# Side-chain preferences of a nanobody against cysteine dioxygenase type I

The starting design was a 126-residue nanobody that rested its CDR1 and CDR3 loops on the loops and strands of an actinomycete cysteine dioxygenase type I. All structures and binding effects described here were computed rather than measured, and may be mistaken.

Target sequence: MLTRFSALGELANEINTANFPLNDHWSTVGEWFQDWCSQPGLRADLKTHLRTLPTQRKDEIISRSRETTTHFAWCLRDEQSEPFSFWVHEYKPQREWLRGYADSVHNHRYHFCTTILCGSYLHERFAAELDDERGTITSTSLLQRTTYRTGTSAWLLSHEFHRIPQAEDGTMTFLVKSRPLTRYSLSYDPETRSSRRHVPVEGRLSELTNGL

Starting nanobody: EVQLVESGGGLVQPGGSLRLSCAASGRIFNFNAMAWYRQAPGKGRELVAGITLGGSTNYADSVKGRFTISRDNAKNTLYLQMNSLRPEDTAVYYCAASLFDWVDGLSDNEDDYHYWGQGTLVTVSS

Folding the sequences together gives this model.
């Protein structure tokens, strides 16, 4: 592809022209995403595109972005009229991780697809038992543990549970997220056996990191 | 780096007032939950007051009606107005900030607050 920004435009167009309720068929978006990720050189071109963004564009991204306990979430595209948004997650060095939501077993208010742009992380999937009246997790069991490396793509539905217990310093991922389906998400710390109901975690950064 | 710096502590007579400030700086402009904690000599830290990004507040029972928490998101500053001070209010007061909020209200668990100031001493002499 001669234009790397057009690859994001192509993905957005594919999602926007779908003929069915995307939230009910998010696995179909995941399959398109996986096919899109298979384009030769795409990940390197996307990294280069992000690093060369004009300053004004970077300031717009910073104003819409979030910090979590393990990573920065940079918002590339989030139009309320669209059934999706585009994000990059830039993982903090492991030694700087804080305890809380992102390092515990958790789900999300949205479905998402992801691909590893560079680096790697350990990904764990869990089954969770819920207390329907409290809306919290009572126990979890490990289903799968896999290292995701550059080139891996995957998706997760909003009701599915996972954890990323470690990441290579400087790991970056690209994500497509659905619109939020719920008002909160859940976390569970297996060591303390405590569960929490979270609203969106947001922090804004005063400057864009060099990791983009 | 994120820094929280408290100011406004000092010595005050019972019935007096003080206003604490906490200036936040670094890469995060607005935290989600913010709170004031205090620690009296020989005691653990306790929640005094908390405030969400959107302005919802809660208070420890011992300070309700006397203390007011507020924030100025444009200045990235947290405040605690303390009126009708009592000797029991003598403590080091800490500013705390969280990367997240919770559905069930503001947390009184210290581990849910990710950034902390160094503290400012308030002494209320009887």
């Amino acid at each position: 592809m001669l234009t790397r920004f057009s690859a994001l435009g192509e993905l957005a167009n594919e999602i926007n022209t779908a003929n069915f309720p995307l939230n009910d068929h998010w696995s179909t978006v995941g399959e398109w995403f996986q096919d899109w990720c298979s384009q030769p050189g795409l990940r390197a071109d996307l990294k280069t595109h992000l690093r060369t963004l004009p300053t004004q564009r970077k300031d717009e991204i910073i104003s819409r972005s979030r910090e979590t306990t393990t990573h920065f979430a940079w918002c590339l595209r989030d139009e309320q009229s669209e059934p999706f948004s585009f994000w990059v997650h830039e993982y903090k060095p492991q030694r700087e991780w804080l305890r809380g939501y992102a390092d515990s077993v958790h789900n999300h208010r949205y479905h998402f697809c992801t691909t590893i742009l560079c680096g790697s992380y350990l990904h764990e999937r869990f089954a969770a038992e819920l207390d329907d009246e409290r809306g919290t997790i009572t126990s979890t069991s490990l289903l799968q543990r896999t290292t995701y490396r550059t080139g891996t793509s995957a998706w997760l539905l909003s009701h599915e549970f996972h954890r990323i217990p470690q990441a290579e310093d400087g790991t970056m991922t690209f994500l497509v997220k659905s619109r939020p389906l719920t008002r909160y998400s859940l976390s569970y710390d297996p060591e303390t056996r405590s569960s929490r109901r979270h609203v969106p975690v947001e922090g804004r950064l005063s400057e864009l990191t060099n990791g983009l | 780096e994120v820094q929280l710096v408290e100011s406004g502590g000092g010595l005050v007579q019972p019935g007096g007032s003080l206003r604490l400030s906490c200036a936040a700086s670094g890469r995060i402009f607005n935290f989600n939950a913010m709170a004031w904690y205090r620690q009296a000599p020989g005691k653990g830290r306790e929640l005094v007051a908390g405030i969400t990004l959107g302005g919802s507040t809660n208070y420890a029972d011992s300070v309700k009606g006397r203390f007011t928490i507020s924030r100025d998101n444009a200045k990235n500053t947290l405040y605690l107005q303390m009126n009708s001070l009592r000797p029991e209010d003598t403590a080091v007061y800490y500013c705390a900030a969280s990367l997240f909020d919770w559905v069930d209200g503001l947390s009184d668990n210290e581990d849910d607050y990710h950034y902390w100031g160094q503290g400012t001493l308030v002494t209320v002499s009887s």

Residues are numbered sequentially along each chain, not by an antibody scheme. In CDR1, R27 formed a salt bridge with target E67 and lay against target F72, close to the like charge of target K92, while I28 touched E67. In CDR3, L99 covered target E67, T68 and T69, F100 met target G100, and V103 lay against target Y184 and R197. Binder D104 and D112 paired with target R197 and R196, respectively, and binder H114 and Y115 hydrogen-bonded to the target's R99 backbone and E67.

## CDR3 and the target's arginine-bearing strand

The swap F100D probably left the binder holding the target far more tightly, according to the prediction. The phenyl ring had rested on target G100, whereas the aspartate hydrogen-bonded to the backbone of target Y101, and binder D101 gained a backbone hydrogen bond to target H198. A small hydrogen-bond acceptor plausibly suited this loop backbone better than a ring. The mutant became the incumbent, the design on which further swaps were made.

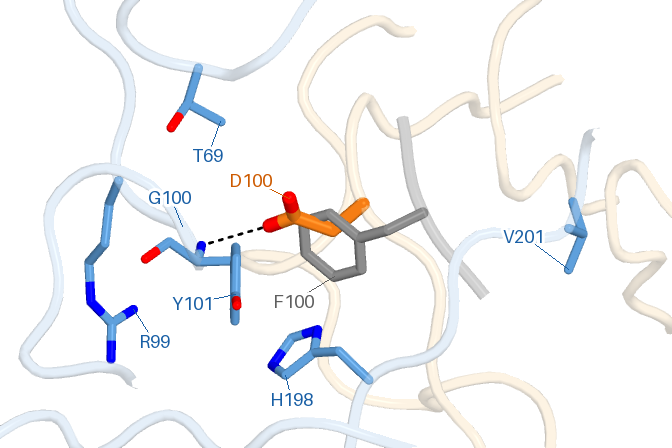
F100D near target G100, Y101 and H198, with the old side chain gray, the new one orange and target residues blue. Dashes in these pictures mark polar contacts in a single prediction; the text follows the consensus of the predictions, so the two can differ.

The D112S mutant had lower predicted affinity than the incumbent and was set aside. A salt bridge with target R196 became a hydrogen bond, suggesting that the short, neutral serine engaged the arginine less effectively.

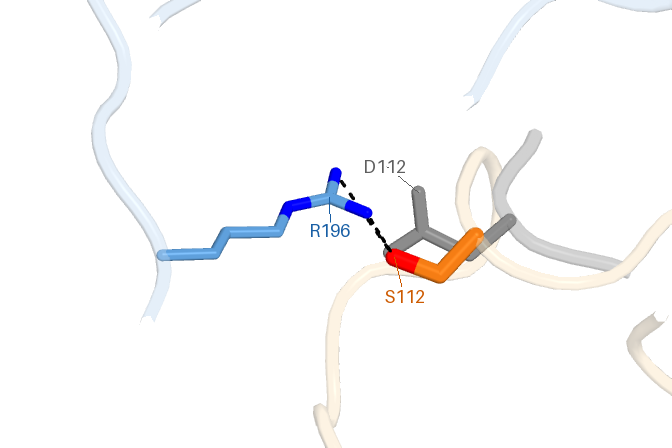
D112S beside target R196.

With A33L, D101G and V103E, the binder was predicted to bind more tightly, and all three swaps were carried forward. Binder E103 gave up the valine's contact with target Y184 but kept its backbone hydrogen bond with R197 and added salt bridges to R183 and R197. The backbone bond from binder position 101 moved from target H198 to V199, while position 33 remained without steady contact. Elsewhere, binder D104 lost its bridge to R197, and Y115 reached target L98. Charge complementarity may have helped, although no swap was isolated.

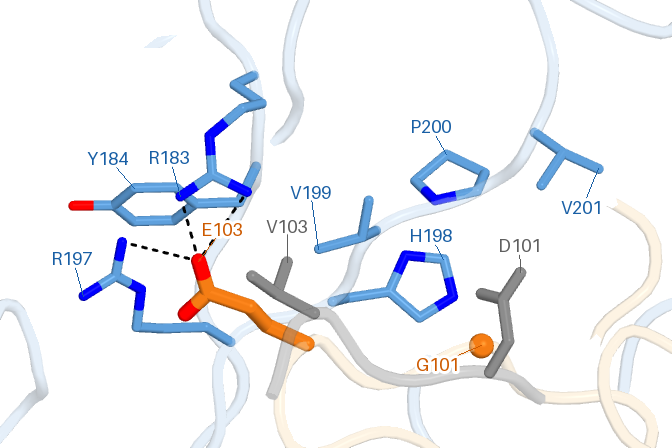
V103E and D101G near target R183, R197, H198 and V199.

When introduced together, G54L, L99F and E103T impaired predicted binding and were dropped. Binder T103 still hydrogen-bonded to target R197, but the salt bridges were gone. Binder L54 touched target L205 in place of a backbone bond to R204, and F99 lay along target E67, T68 and T69. The lost charge was a plausible but unproven cause.

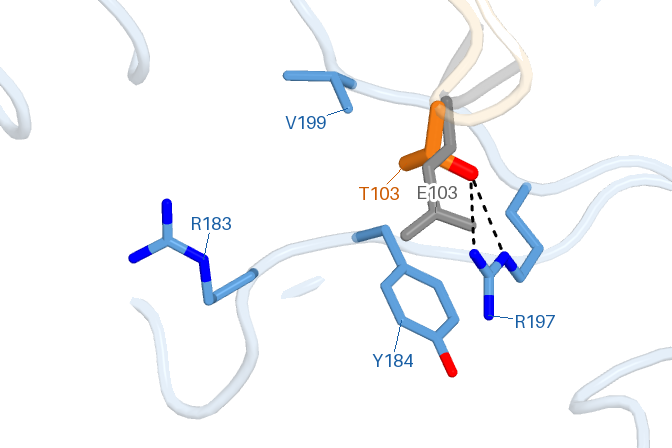
E103T near target R183, Y184, R197 and V199.

## CDR1 and the body of CDR3

Predicted affinity for the mutant carrying R27A and W102Q fell far below the incumbent's. Alanine lost the salt bridge to target E67. The tryptophan had lain against target Y101, S187, R196 and H198, whereas glutamine only brushed the stretch from R196 to V199. The binder shifted, and its G101 backbone bond moved from target V199 to H198.

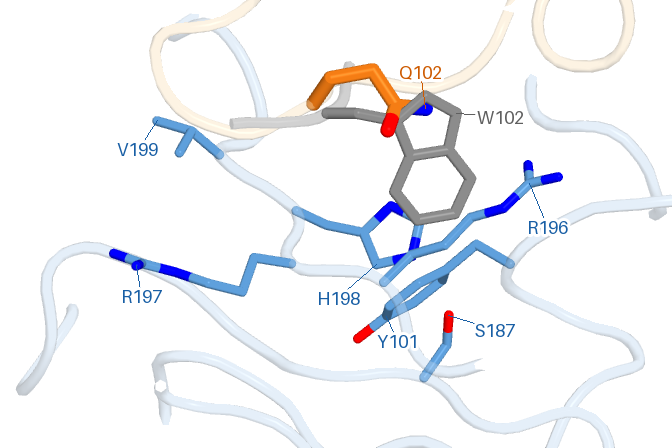
W102Q near target Y101, S187, R196 and H198.

L99G probably left the binder far more weakly bound in the model. The leucine had covered target E67 and T69, and with glycine the binder could not be placed reliably. Lost packing and a more flexible loop could both have contributed.

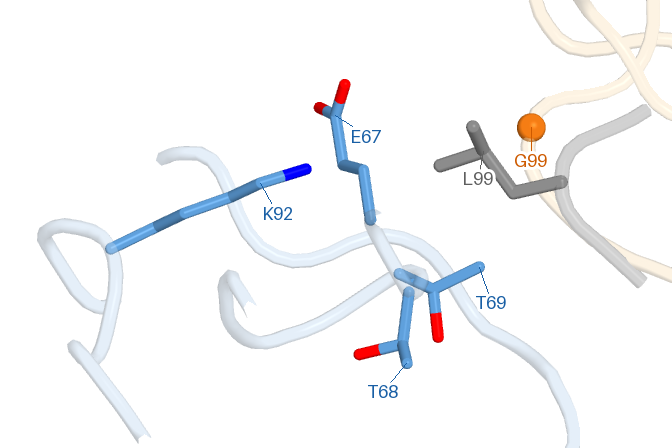
L99G with target E67, T68 and T69.

The D112M mutant roughly matched the incumbent in predicted affinity and was not adopted. Methionine lay against target R196 instead of forming a salt bridge, and binder W102 gained contact with target G100. Packing could apparently replace charge here, where serine's hydrogen bond had fallen short.

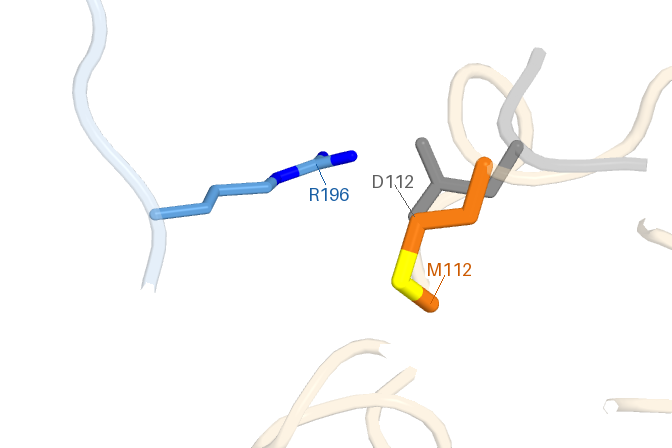
D112M beside target R196.

With R27K and W102D, the binder was predicted to bind far more loosely. Lysine preserved the bridge to target E67, but aspartate merely grazed target H198, the pose moved, and binder G101 lost its backbone bond with target V199. This implicated the loss of the broad indole ring, without isolating it.

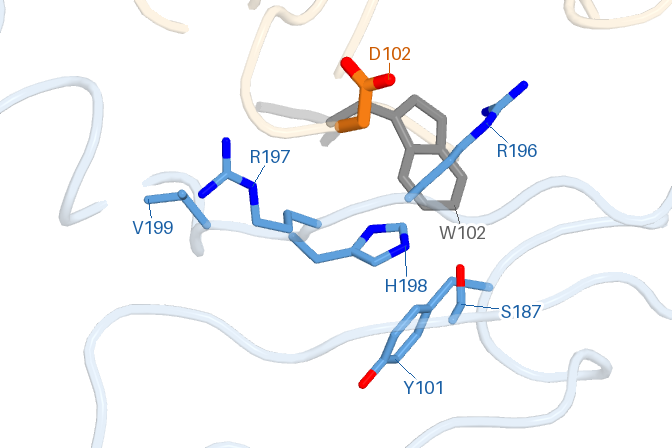
W102D near target Y101, S187, R196 and H198.

## Around the target's E67 loop

When introduced together, N32P and L99V improved predicted binding, giving a new incumbent. Binder P32 settled against target V201, which the asparagine had only skimmed, and V99 touched target T68 as well as E67 and T69. Binder R27 left E67 to pair with target E90 and lie against F72 and W74, aromatic surfaces that can suit a flat guanidinium group. Either swap could have driven the gain.

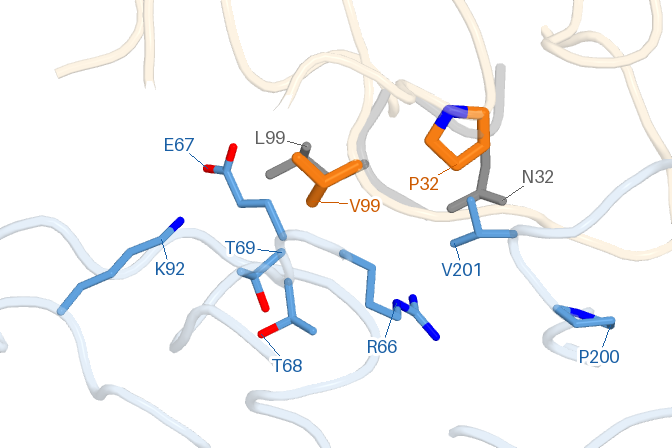
L99V and N32P near target E67, T68, T69 and V201.

Predicted affinity after V99G was greatly diminished. Glycine kept only a faint contact with target E67. Binder R27 returned to E67, abandoning target F72, W74 and E90, while binder F29 met target S65. As with L99G, this loop seemed to need a side chain resting on it.

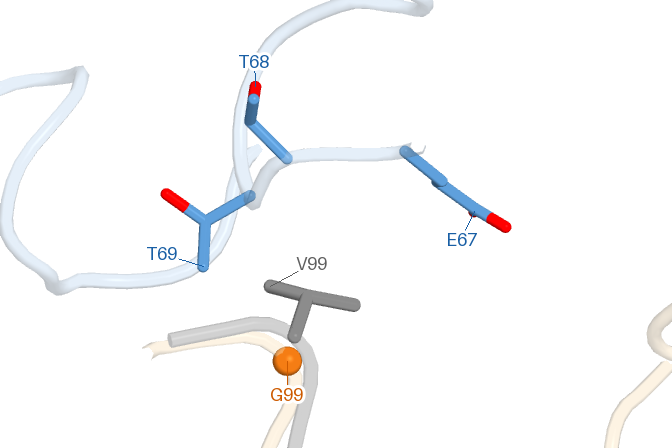
V99G beside target E67, T68 and T69.

R27K, I28V and D100L probably left the modelled binder far less tightly bound. Lysine lost the bridge to target E90, and valine lost the isoleucine's contacts with target S65, R66, F72 and W74. Binder L100 touched target T69, G100 and Y101, but its side chain could not hydrogen-bond. The cost may have been shared between CDR1 and CDR3.

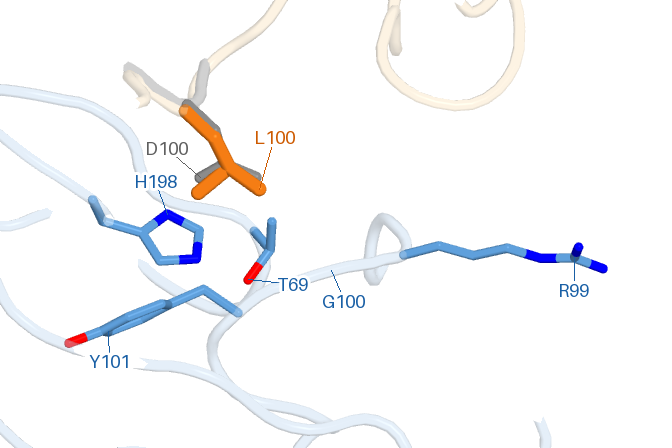
D100L near target T69, G100 and Y101.

The mutant with R27I, W102L and E103W had far lower predicted affinity than the incumbent. In a shifted pose, binder I27 scarcely reached target W74, and L102 retained only target R196. Binder W103 spread over target R183, Y184, R197 and V199 without the glutamate's salt bridges. Its bulk apparently did not offset these losses.

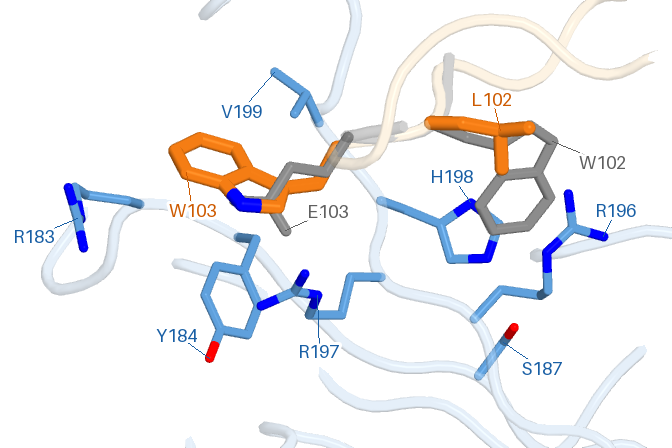
E103W and W102L near target R183, Y184, R196 and R197.

With V99N, the binder was predicted to bind more loosely. Asparagine gained a hydrogen bond to the backbone of target T68 but lost contact with T69, and binder Y115 no longer lay against target E67. The new bond may not have repaid the cost of removing an amide from water.

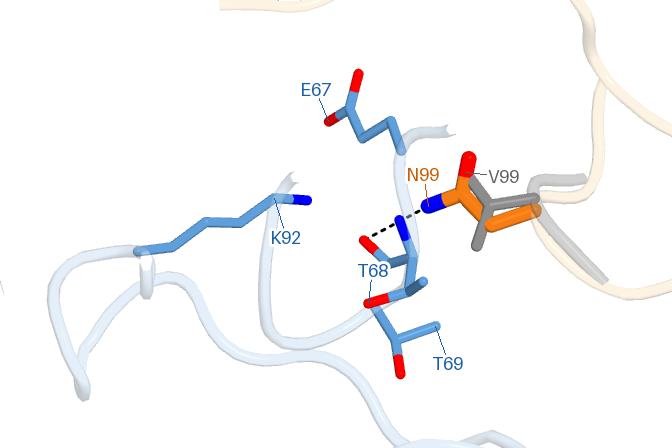
V99N beside target E67, T68 and T69.

When introduced together, F31N, V99Y and D100H severely impaired predicted binding. Binder F31 had only grazed target E67, whereas V99 had covered the E67 loop and D100 had bonded to target Y101. No dependable pose emerged, so new contacts could not explain the result.

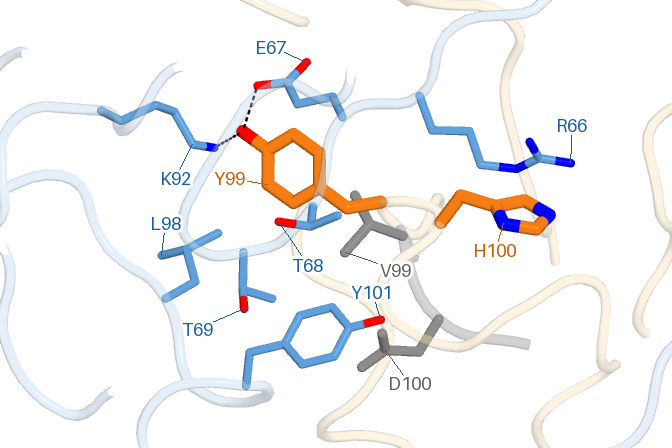
V99Y and D100H with target E67, T68, T69 and Y101.

## The end of CDR3 and the surrounding loops

Predicted affinity with R27Y, W102D and Y115V dropped far below the incumbent's. Binder Y27 bonded to target E67 instead of E90, and V115 lost the tyrosine's hydrogen bonds to target E67 and K92. In the altered pose, binder D102 found a salt bridge with target R66, seemingly too little to replace what the swaps removed.

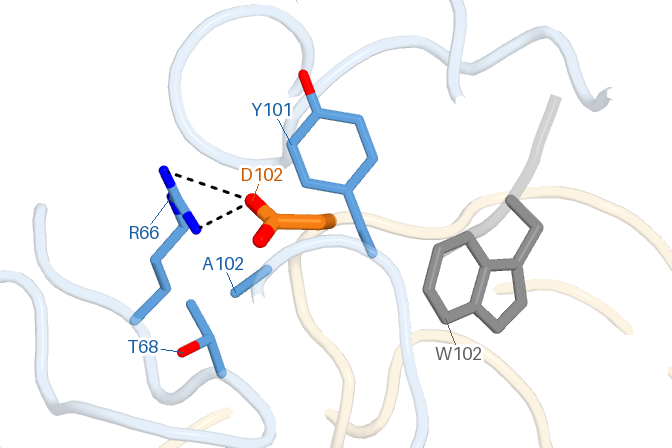
W102D near target R66, T68 and Y101, with the old binder laid onto the new pose.

N30P, V99L and G101D probably weakened the binder's modelled hold on the target. Proline lost the asparagine's hydrogen bond to the target S65 backbone and its contact with V201. The pose shifted, and binder R27 moved from target E90 back to E67. Because binder L99 and D101 kept their predecessors' contacts, the disturbance appeared to lie mainly in CDR1, whichever swap caused it.

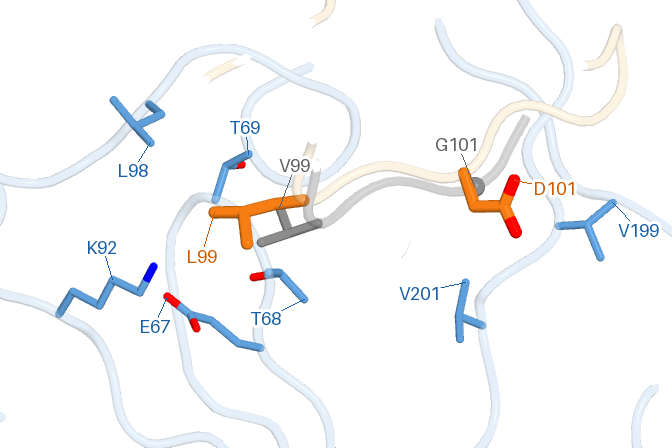
V99L and G101D near target E67, T68, T69 and V199.

The H114Y mutant showed a large decrease in predicted affinity. Tyrosine still lay against target T69 and L98 but lacked the histidine's hydrogen bond to the target R99 backbone, and binder Y115 lost its packing against target E67. The larger ring presumably could not place a polar group where that backbone needed one.

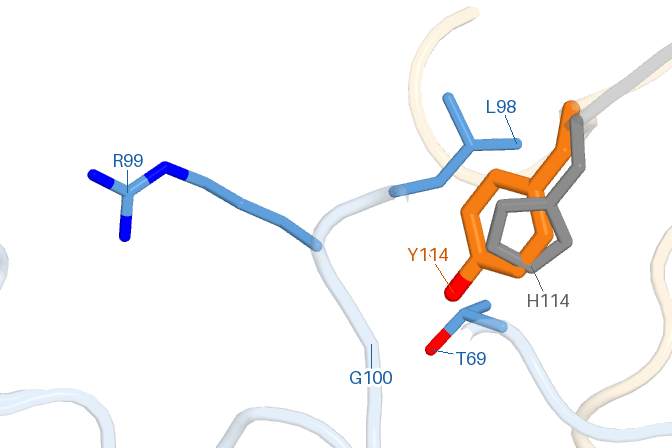
H114Y near target T69, L98 and R99.

With L53K, G54S and D100Y, the binder was predicted to bind far more loosely. In CDR2, K53 still touched target V201, and S54 reached target L205 and L208. Binder Y100 hydrogen-bonded to target T69 and A102 rather than Y101. Meanwhile, binder V99 lost target T69, and W102 lost target Y101 and R197, so the ring may have crowded its neighbours.

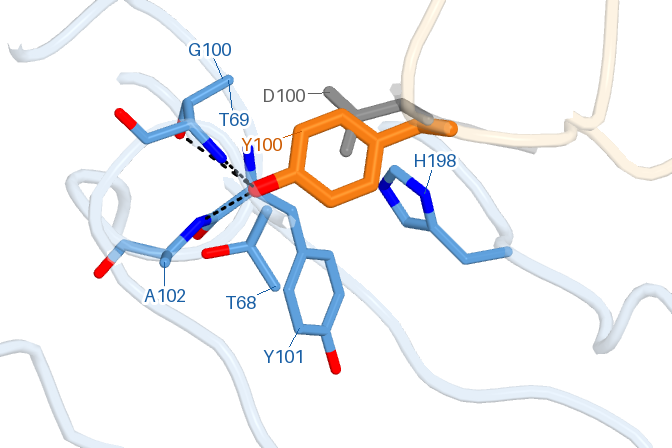
D100Y near target T69, G100, Y101 and A102.

## The interface as a whole

The best design carried N32P, A33L, L99V, F100D, D101G and V103E. It was predicted to bind far better than the start, through a confidently modelled interface.

Final nanobody: EVQLVESGGGLVQPGGSLRLSCAASGRIFNFPLMAWYRQAPGKGRELVAGITLGGSTNYADSVKGRFTISRDNAKNTLYLQMNSLRPEDTAVYYCAASVDGWEDGLSDNEDDYHYWGQGTLVTVSS

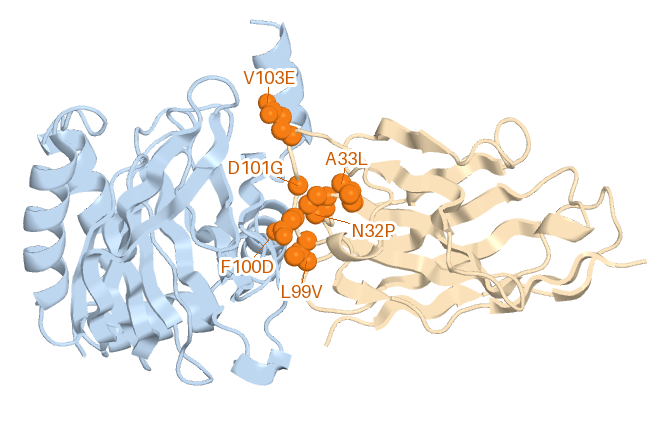
The final complex, with the target pale blue, the binder pale orange and side chains that differ from the start as orange spheres.

The predictions favored a CDR3 with an aliphatic residue at 99 on the target's E67 loop, aspartate at 100 for the target Y101 backbone, and histidine at 114 for the target R99 backbone. At binder position 112, either aspartate or methionine served against target R196. Single swaps supported these preferences.

Combined swaps pointed, less certainly, to binder W102 against the target strands, G101 bonded to target V199, and E103 paired with target R183 and R197. They also favored binder R27 and I28 on target F72 and W74, P32 on target V201, and Y115 beside target E67. On the binder, the predictions argued against glycine or asparagine at 99, bulky residues at 100, smaller replacements for W102, serine at 112 and tyrosine at 114.